Editing an antibody Fv against UPF0349 protein SAUSA300_0842

The target is UPF0349 protein SAUSA300_0842 from Staphylococcus aureus: MNPIVEFCLSNMAKGGDYVFNQLENDPDVDVLEYGCLTHCGICSAGLYALVNGDIVEGDSPEELLQNIYAHIKETWIF

The starting Fv, numbered sequentially along each chain, is: VH: QVQLVQSGAEVKKPGASVKVSCKAFGYTFTSNPIHWVRQAPGQGLEWVGWIITKKGSPNYAQKFQGRVTMTRDTSISTAYMELSRLRSDDTAVYYCARDGSFDRALDIWGQGTMVTVSS VL: DIQMTQSPSSVSASVGDRVTIACRASESVSSDVNWYQQRPGKAPQLLIYAASSLQSGVPSRFSGSGSGTDFTLTINSLQPEDFATYYCQQGDSYPYTFGGGTKLEIK

Co-folded model of the target and the binder:
Amino acid sequence: MNPIVEFCLSNMAKGGDYVFNQLENDPDVDVLEYGCLTHCGICSAGLYALVNGDIVEGDSPEELLQNIYAHIKETWIF
Amino acid sequence: QVQLVQSGAEVKKPGASVKVSCKAFGYTFTSNPIHWVRQAPGQGLEWVGWIITKKGSPNYAQKFQGRVTMTRDTSISTAYMELSRLRSDDTAVYYCARDGSFDRALDIWGQGTMVTVSS
Amino acid sequence: DIQMTQSPSSVSASVGDRVTIACRASESVSSDVNWYQQRPGKAPQLLIYAASSLQSGVPSRFSGSGSGTDFTLTINSLQPEDFATYYCQQGDSYPYTFGGGTKLEIK
């Protein structure tokens, strides 16, 4: 099973679309977009995504992408 | 409008397999995962699994691991669920449902497919 | 897996009554709880998503509340069409899981 990375509309508008597009080209990762991920109450100025349900943040699109792959490497058992 | 249309009822013997189809209308099929949920007569809802339709990546409930296969054909906007080595307690209505575009809710459901397993 | 415990399993009520149905998660699901209505012989239909958001076309007499582990569905001023079975479902983590259902019957 591929790791699942989830973005909301506000993340897509803040530069999350770059990260989404990079991950969409990776056949070993699944990406989904939702209007709301029910984490809108998280007080963060930065970009975030959910990686298998875990919050992963970054200060830039490039950093978020790095942090997503790092999280997958640290948590992927297989 | 947006809808999911499922294949017709099936009657099977124990040990056989069944393949249920779920055709999507009125939206971009690859934008939303498809879930499969079953309901035995007089019982509650039981999640079987889902498929991320874009890349065809399935995830199954542990109870069904090794007996269920979920696939899709993007050219005809159709998801499939195949359940093998059927037994009498697999008798249920099997629903497909769309994972919504706004949140993680099942916003559109198919009409259901009755699968009866009788010896 | 996150277990969803729904209560009561059934309730008898009259048209015009107010009914509250509870759902408890075995661990926090933040606000990612959905409610479905299933009329006899029909597929479930989404009523409430994200704990408290009303799905398009659902009457305002339905409302949802809660976060974390404790959630409620409230139906104000029951109508004849509201006699059905209601399910909660968590969408926070896979696998998605449903409550056992609450059957709402005419008294």

All structures here are computed, and the outcomes are judged from their modelled interfaces rather than measured.

The first mutant is heavy F102Y. Heavy Phe102, in CDR-H3, rests on target Gly35 and Cys36 and hydrogen bonds to both, backbone to backbone. As a result of the edit, predicted affinity is neither gained nor lost, and the starting design remains the incumbent. The tyrosine keeps only the packing on Gly35, but heavy Asp103 takes over the bond to Cys36 and reaches target Thr38, which may compensate.

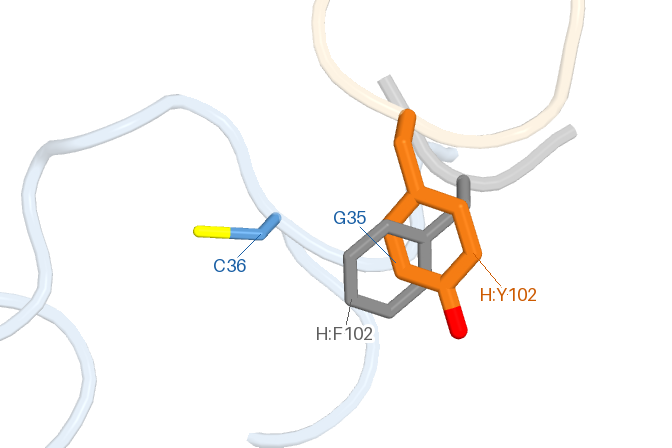
Heavy F102Y beside target Gly35 and Cys36, with the old side chain gray, the new one orange and target residues blue. The close-ups each come from a single predicted structure, whose polar contacts are dashed; the text follows the consensus of the predictions, so the two can differ.

Heavy F102D replaces the same ring over target Gly35 and Cys36 with a short acid. With it installed, the Fv is predicted to be an equivalent binder. The aspartate loses the packing but keeps the backbone bond to Cys36, and light Ser31 settles against target Thr38. The ring seems dispensable, perhaps because this contact relies partly on main-chain atoms.

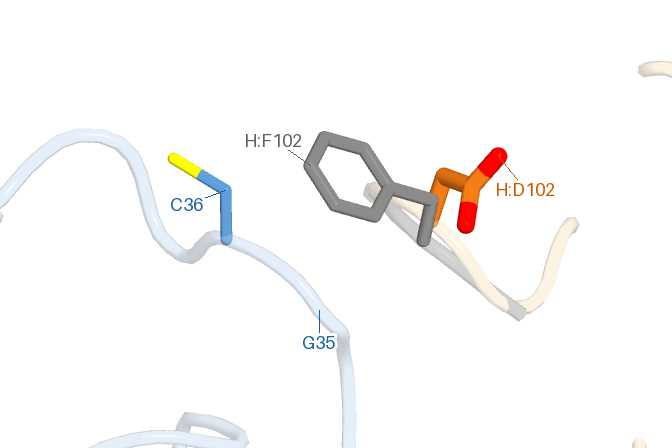
Heavy F102D with target Gly35 and Cys36.

Next comes heavy A105S/light S31L. Heavy Ala105 has no stable target contact, and light Ser31, in CDR-L1, only grazes target Thr38. This mutant matches the incumbent in modelled binding and is set aside. The leucine packs against Thr38 while the new serine stays unengaged. Hydrogen bonds also appear from heavy Ser57 to target Asn2 and from light Asp92 to target His39, without any net benefit.

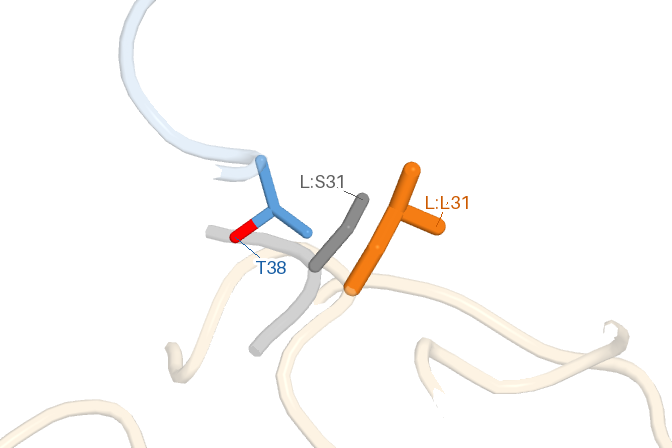
Light S31L next to target Thr38.

Heavy D103A removes a CDR-H3 carboxylate from a residue that just brushes target Tyr34 and Cys36. In terms of predicted binding, it makes the Fv inferior to the incumbent. The mutant cannot be placed on the target with confidence, and the faint original contacts do not explain the loss. Possibly the aspartate helps shape the loop in this background.

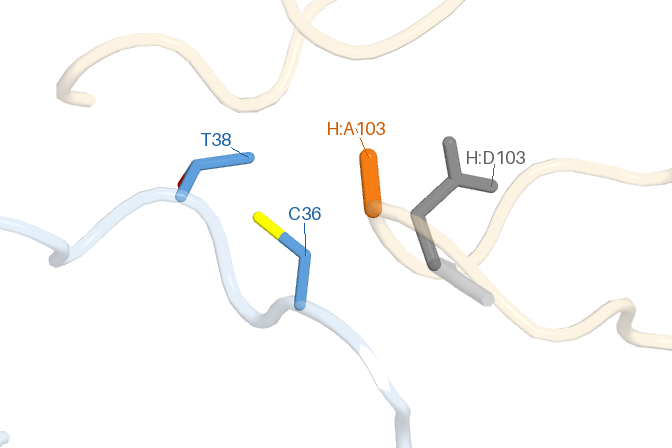
Heavy D103A with target Cys36 and Thr38, the old binder superposed on the new pose.

Heavy S57W changes a CDR-H2 serine that hydrogen bonds to target Asp30. The computed outcome for binding is a decline. No reliable pose emerges, so the reason is an inference: a bulky indole probably cannot fit where a small hydroxyl meets the carboxylate.

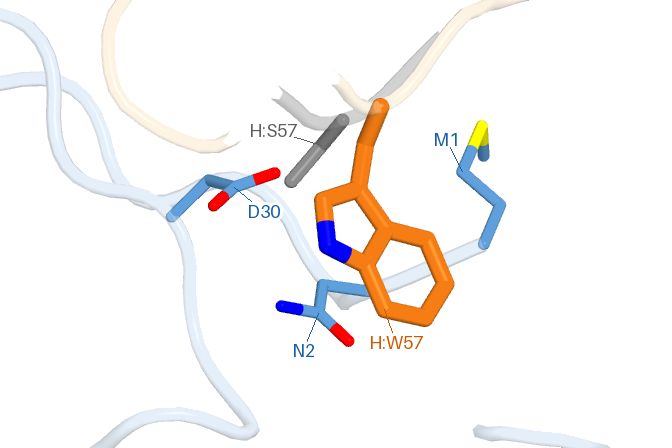
Heavy S57W among target Met1, Asn2 and Asp30.

Heavy S101Y alters a CDR-H3 serine whose backbone bonds to that of target Gly35. With the tyrosine in place, the Fv is expected to bind less well than the incumbent. Its position on the target becomes uncertain. Main-chain pairing needs a close approach, which may leave too little room for a ring.

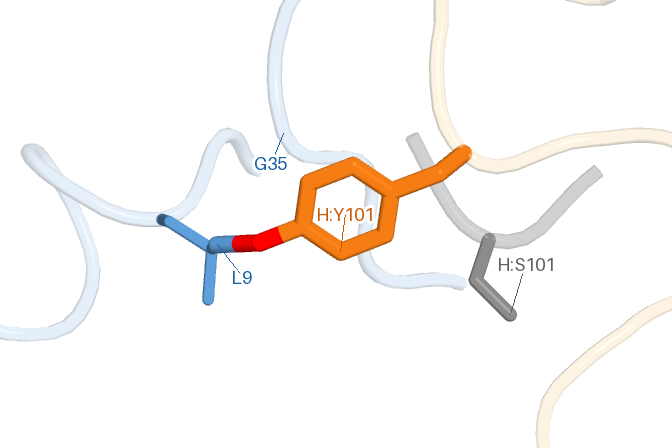
Heavy S101Y with target Leu9 and Gly35.

Light Y94R replaces a CDR-L3 tyrosine that lies against target Ile4 and hydrogen bonds to target Glu6. As a result, predicted affinity is gained, and this mutant becomes the incumbent. The arginine gives up Ile4 and forms a salt bridge with Glu6, while heavy Lys54 adds packing on target Glu24. Pairing with the acid is a plausible benefit, though exchanging a rigid ring for a flexible chain could matter as much.

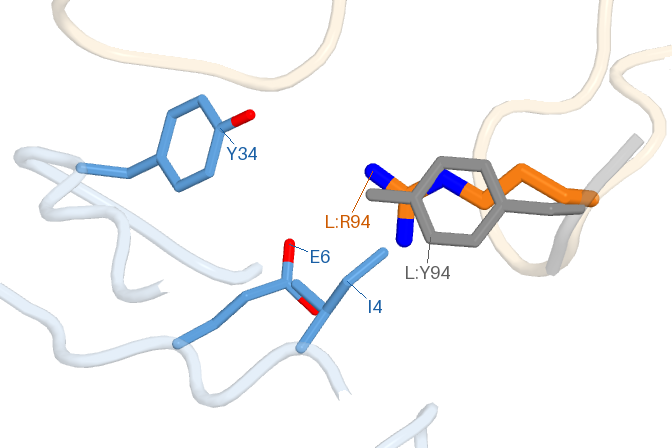
Light Y94R with target Ile4, Glu6 and Tyr34.

Light D92N neutralizes a nearby aspartate that has no persistent contact with the target. With it installed, the Fv is modelled as an equivalent binder, so the aspartate stays. The asparagine finds no partner either, and heavy Phe102 loses its backbone bond to target Gly35. This peripheral charge appears to matter little.

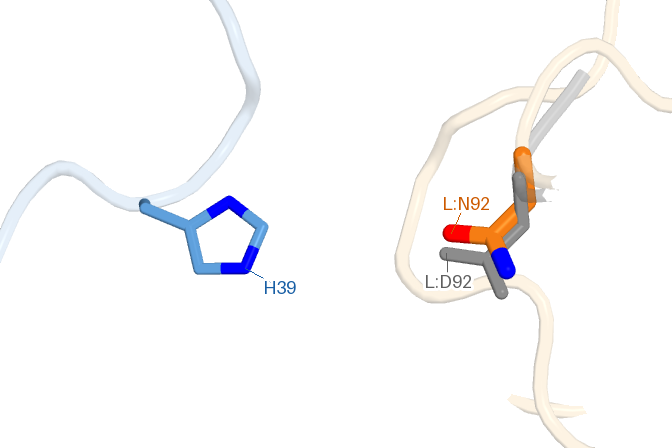
Light D92N and target His39.

Light R94M takes away the salt bridge to target Glu6, leaving a long, uncharged side chain. The mutant matches the incumbent in predicted binding, and the arginine is retained. The methionine leans on target Met1, and heavy Asp103 and Arg104 gain contacts with target Tyr34, although Asp103 also nears the like charge of Glu6. Heavy Lys54 loses its salt bridge and heavy Phe102 its backbone bonds. Since methionine does as well as arginine, charge alone is unlikely to explain the advantage over tyrosine; flexibility fits both.

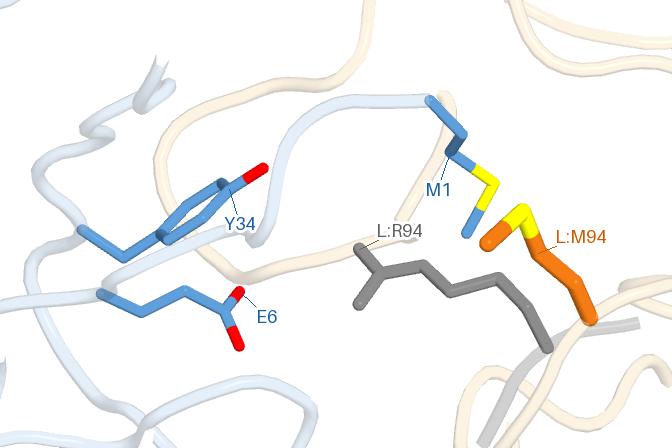
Light R94M with target Met1, Glu6 and Tyr34.

Heavy D103Y/R104E changes adjacent CDR-H3 residues. The aspartate skims target Tyr34 and Cys36, while the arginine packs against Tyr34 and pairs with target Glu6. In computed binding, the edits leave the Fv on par with the incumbent, and neither is kept. The glutamate still touches Tyr34 but puts negative charge beside Glu6, and the salt bridges of light Arg94 and heavy Lys54 disappear. The new tyrosine rests on target Thr38, which might offset those costs, but the edits' effects cannot be separated.

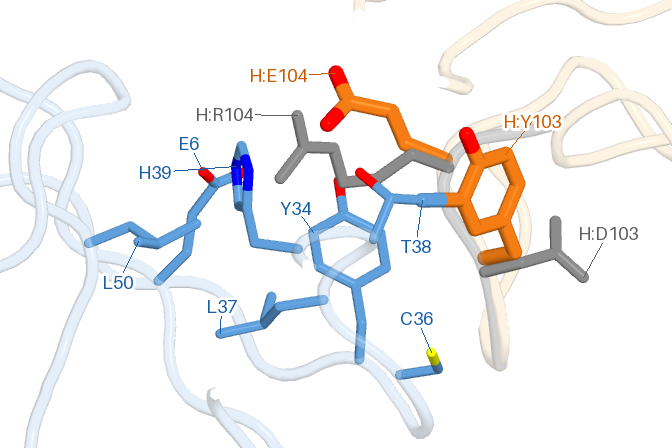
Heavy D103Y/R104E with target Glu6, Tyr34, Cys36, Thr38 and surrounding residues.

Heavy I52K puts a charge where a CDR-H2 isoleucine nestles against target Ile4, Asp30 and Leu32. The predicted outcome for binding is a steep decline. There is no trustworthy pose for the mutant. Despite the nearby acid, this patch is largely hydrophobic, and burying a lysine there probably costs both good packing and the water around its charge.

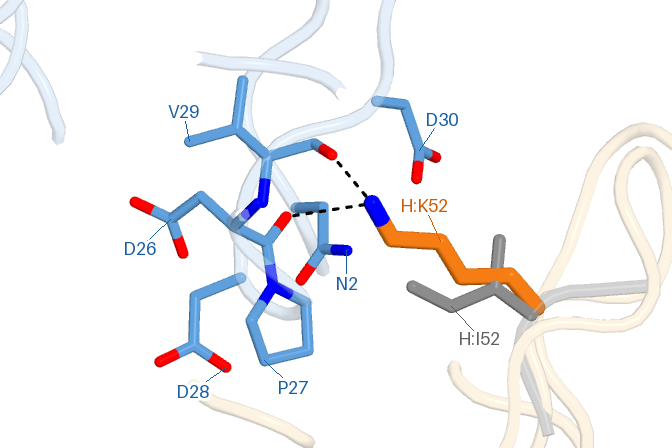
Heavy I52K with target Asn2 and Asp26 through Asp30, the old binder superposed on the new pose.

Heavy L106I/light S31L pairs an edit at a leucine that has no steady hold on the target with one at a serine that now sits against target Thr38. With both in place, the Fv is predicted to outbind the incumbent, and it takes over. Light Leu31 packs against Thr38, heavy Ile106 makes no lasting contact, and light Arg94 loses its salt bridge. Leucine may cover the threonine better, and isoleucine may adjust the base of CDR-H3. Neither can take the credit alone, especially as light S31L brought no gain in different company.

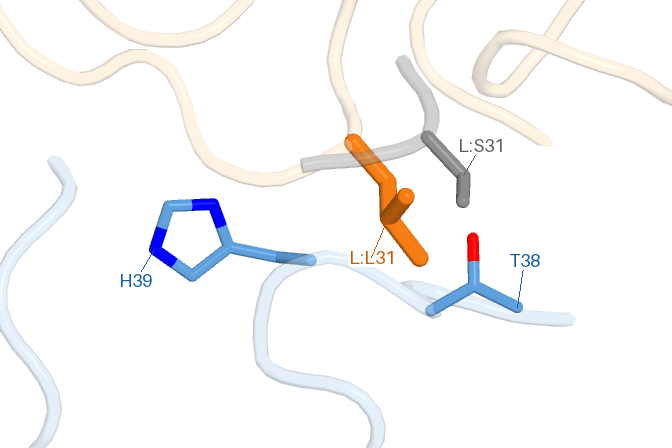
Light S31L beside target Thr38 and His39.

Heavy P33N/S57N replaces the CDR-H1 proline lying on target Leu32 and the serine bonded to target Asp30. As a result, a great deal of predicted affinity is lost. Heavy Asn57 keeps the hydrogen bond and packs against Asp30, but heavy Asn33 hardly reaches target Leu32 and Tyr34. Heavy Ile52, Lys54 and Lys55 each lose a contact, even as light Arg94 regains its salt bridge. Losing the proline's rigid, nonpolar support is a reasonable suspect, though that edit is not tested alone.

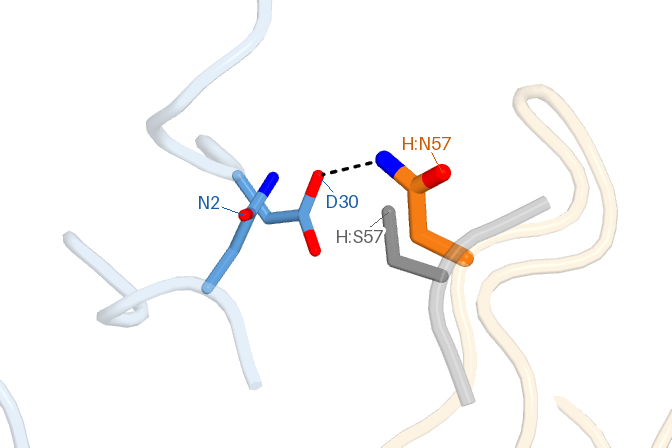
Heavy S57N with target Asn2 and Asp30.

Heavy K54N/D103F changes a lysine that packs and forms a salt bridge with target Glu24, along with the aspartate at the edge of target Tyr34 and Cys36. With these installed, the Fv is expected to be an equivalent binder, and the incumbent stands. The asparagine scarcely meets Glu24, whereas the phenylalanine lies on target Cys36 and Thr38. Heavy Trp50 slips off target Ile4, and heavy Asn59 off target Met1. Gains and losses may simply cancel.

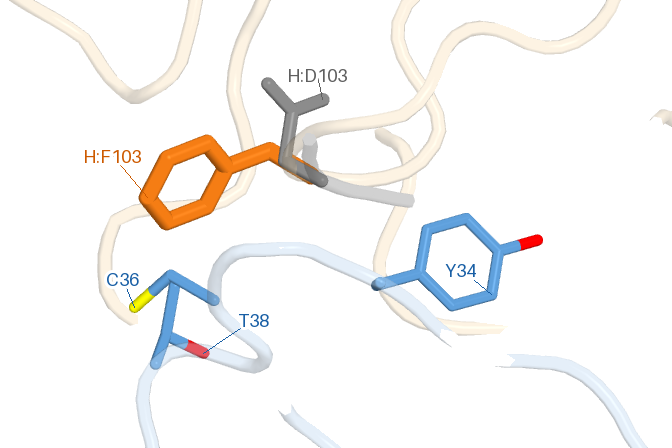
Heavy D103F with target Tyr34, Cys36 and Thr38.

Heavy D103A now returns in the current background, where the aspartate still only brushes target Tyr34 and Cys36. This mutant outperforms the incumbent in modelled binding and replaces it. The alanine touches those residues just as lightly, and light Asp32 gains packing on target Thr38. The contacts do not really explain the reversal from the earlier attempt; the intervening edits may have changed what the loop needs here.

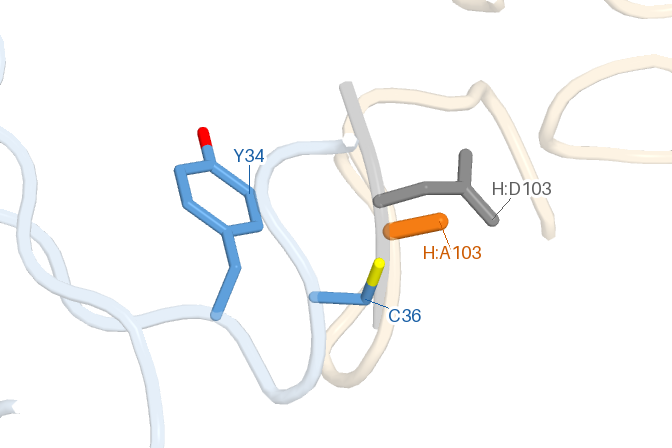
Heavy D103A with target Tyr34 and Cys36.

Heavy F102Y is also revisited, with the phenylalanine packed and backbone-bonded to target Gly35 and Cys36. In predicted binding, it leaves the Fv level with the incumbent and is not adopted. This time the tyrosine preserves all those contacts, and light Arg94 picks up target Ile4. The extra hydroxyl seems to add nothing.

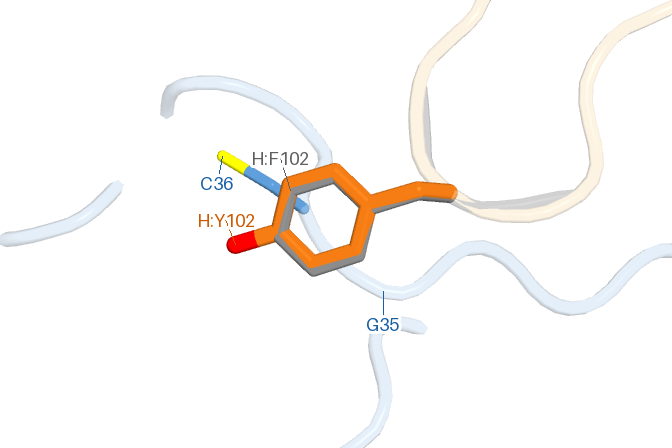
Heavy F102Y against target Gly35 and Cys36.

The best design overall carries heavy D103A/L106I and light S31L/Y94R. It is predicted to bind far better than the start, with moderate confidence in the modelled interface. Its sequence is: VH: QVQLVQSGAEVKKPGASVKVSCKAFGYTFTSNPIHWVRQAPGQGLEWVGWIITKKGSPNYAQKFQGRVTMTRDTSISTAYMELSRLRSDDTAVYYCARDGSFARAIDIWGQGTMVTVSS VL: DIQMTQSPSSVSASVGDRVTIACRASESVSLDVNWYQQRPGKAPQLLIYAASSLQSGVPSRFSGSGSGTDFTLTINSLQPEDFATYYCQQGDSRPYTFGGGTKLEIK

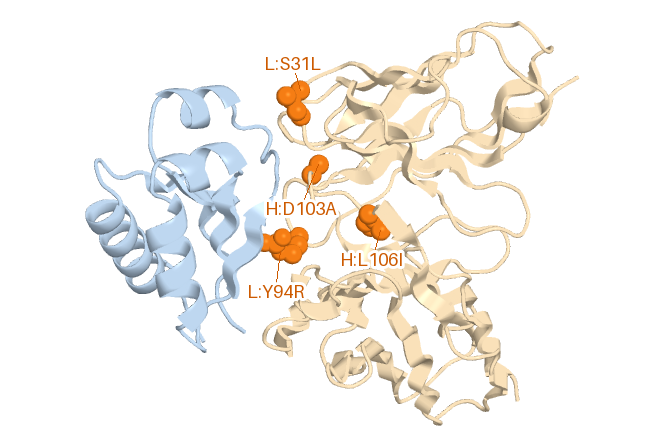
The whole final complex, with the target pale blue, the binder pale orange and side chains that differ from the start as orange spheres.

For this target, the predictions favor nonpolar cover over its Ile4 and Leu32 patch, supplied by heavy Pro33, Trp50 and Ile52. Around that core, a small polar heavy Ser57 meets target Asp30, heavy Lys54 pairs with target Glu24, and heavy Lys55 bonds to the neighboring target backbone. Heavy Asp99 and Arg104 hold target Tyr34, the arginine also pairing with target Glu6, although no salt bridge is shown to be essential. Heavy position 102 follows target Gly35 and Cys36 and accepts phenylalanine, tyrosine or aspartate.

They also favor a long, flexible side chain at light 94, leucine at light 31 against target Thr38 together with isoleucine at heavy 106, and alanine at heavy 103 in that edited background, though not in the starting one. They argue against lysine at heavy 52, large aromatics at heavy 57 or 101, and asparagines at heavy 33 and 57 together.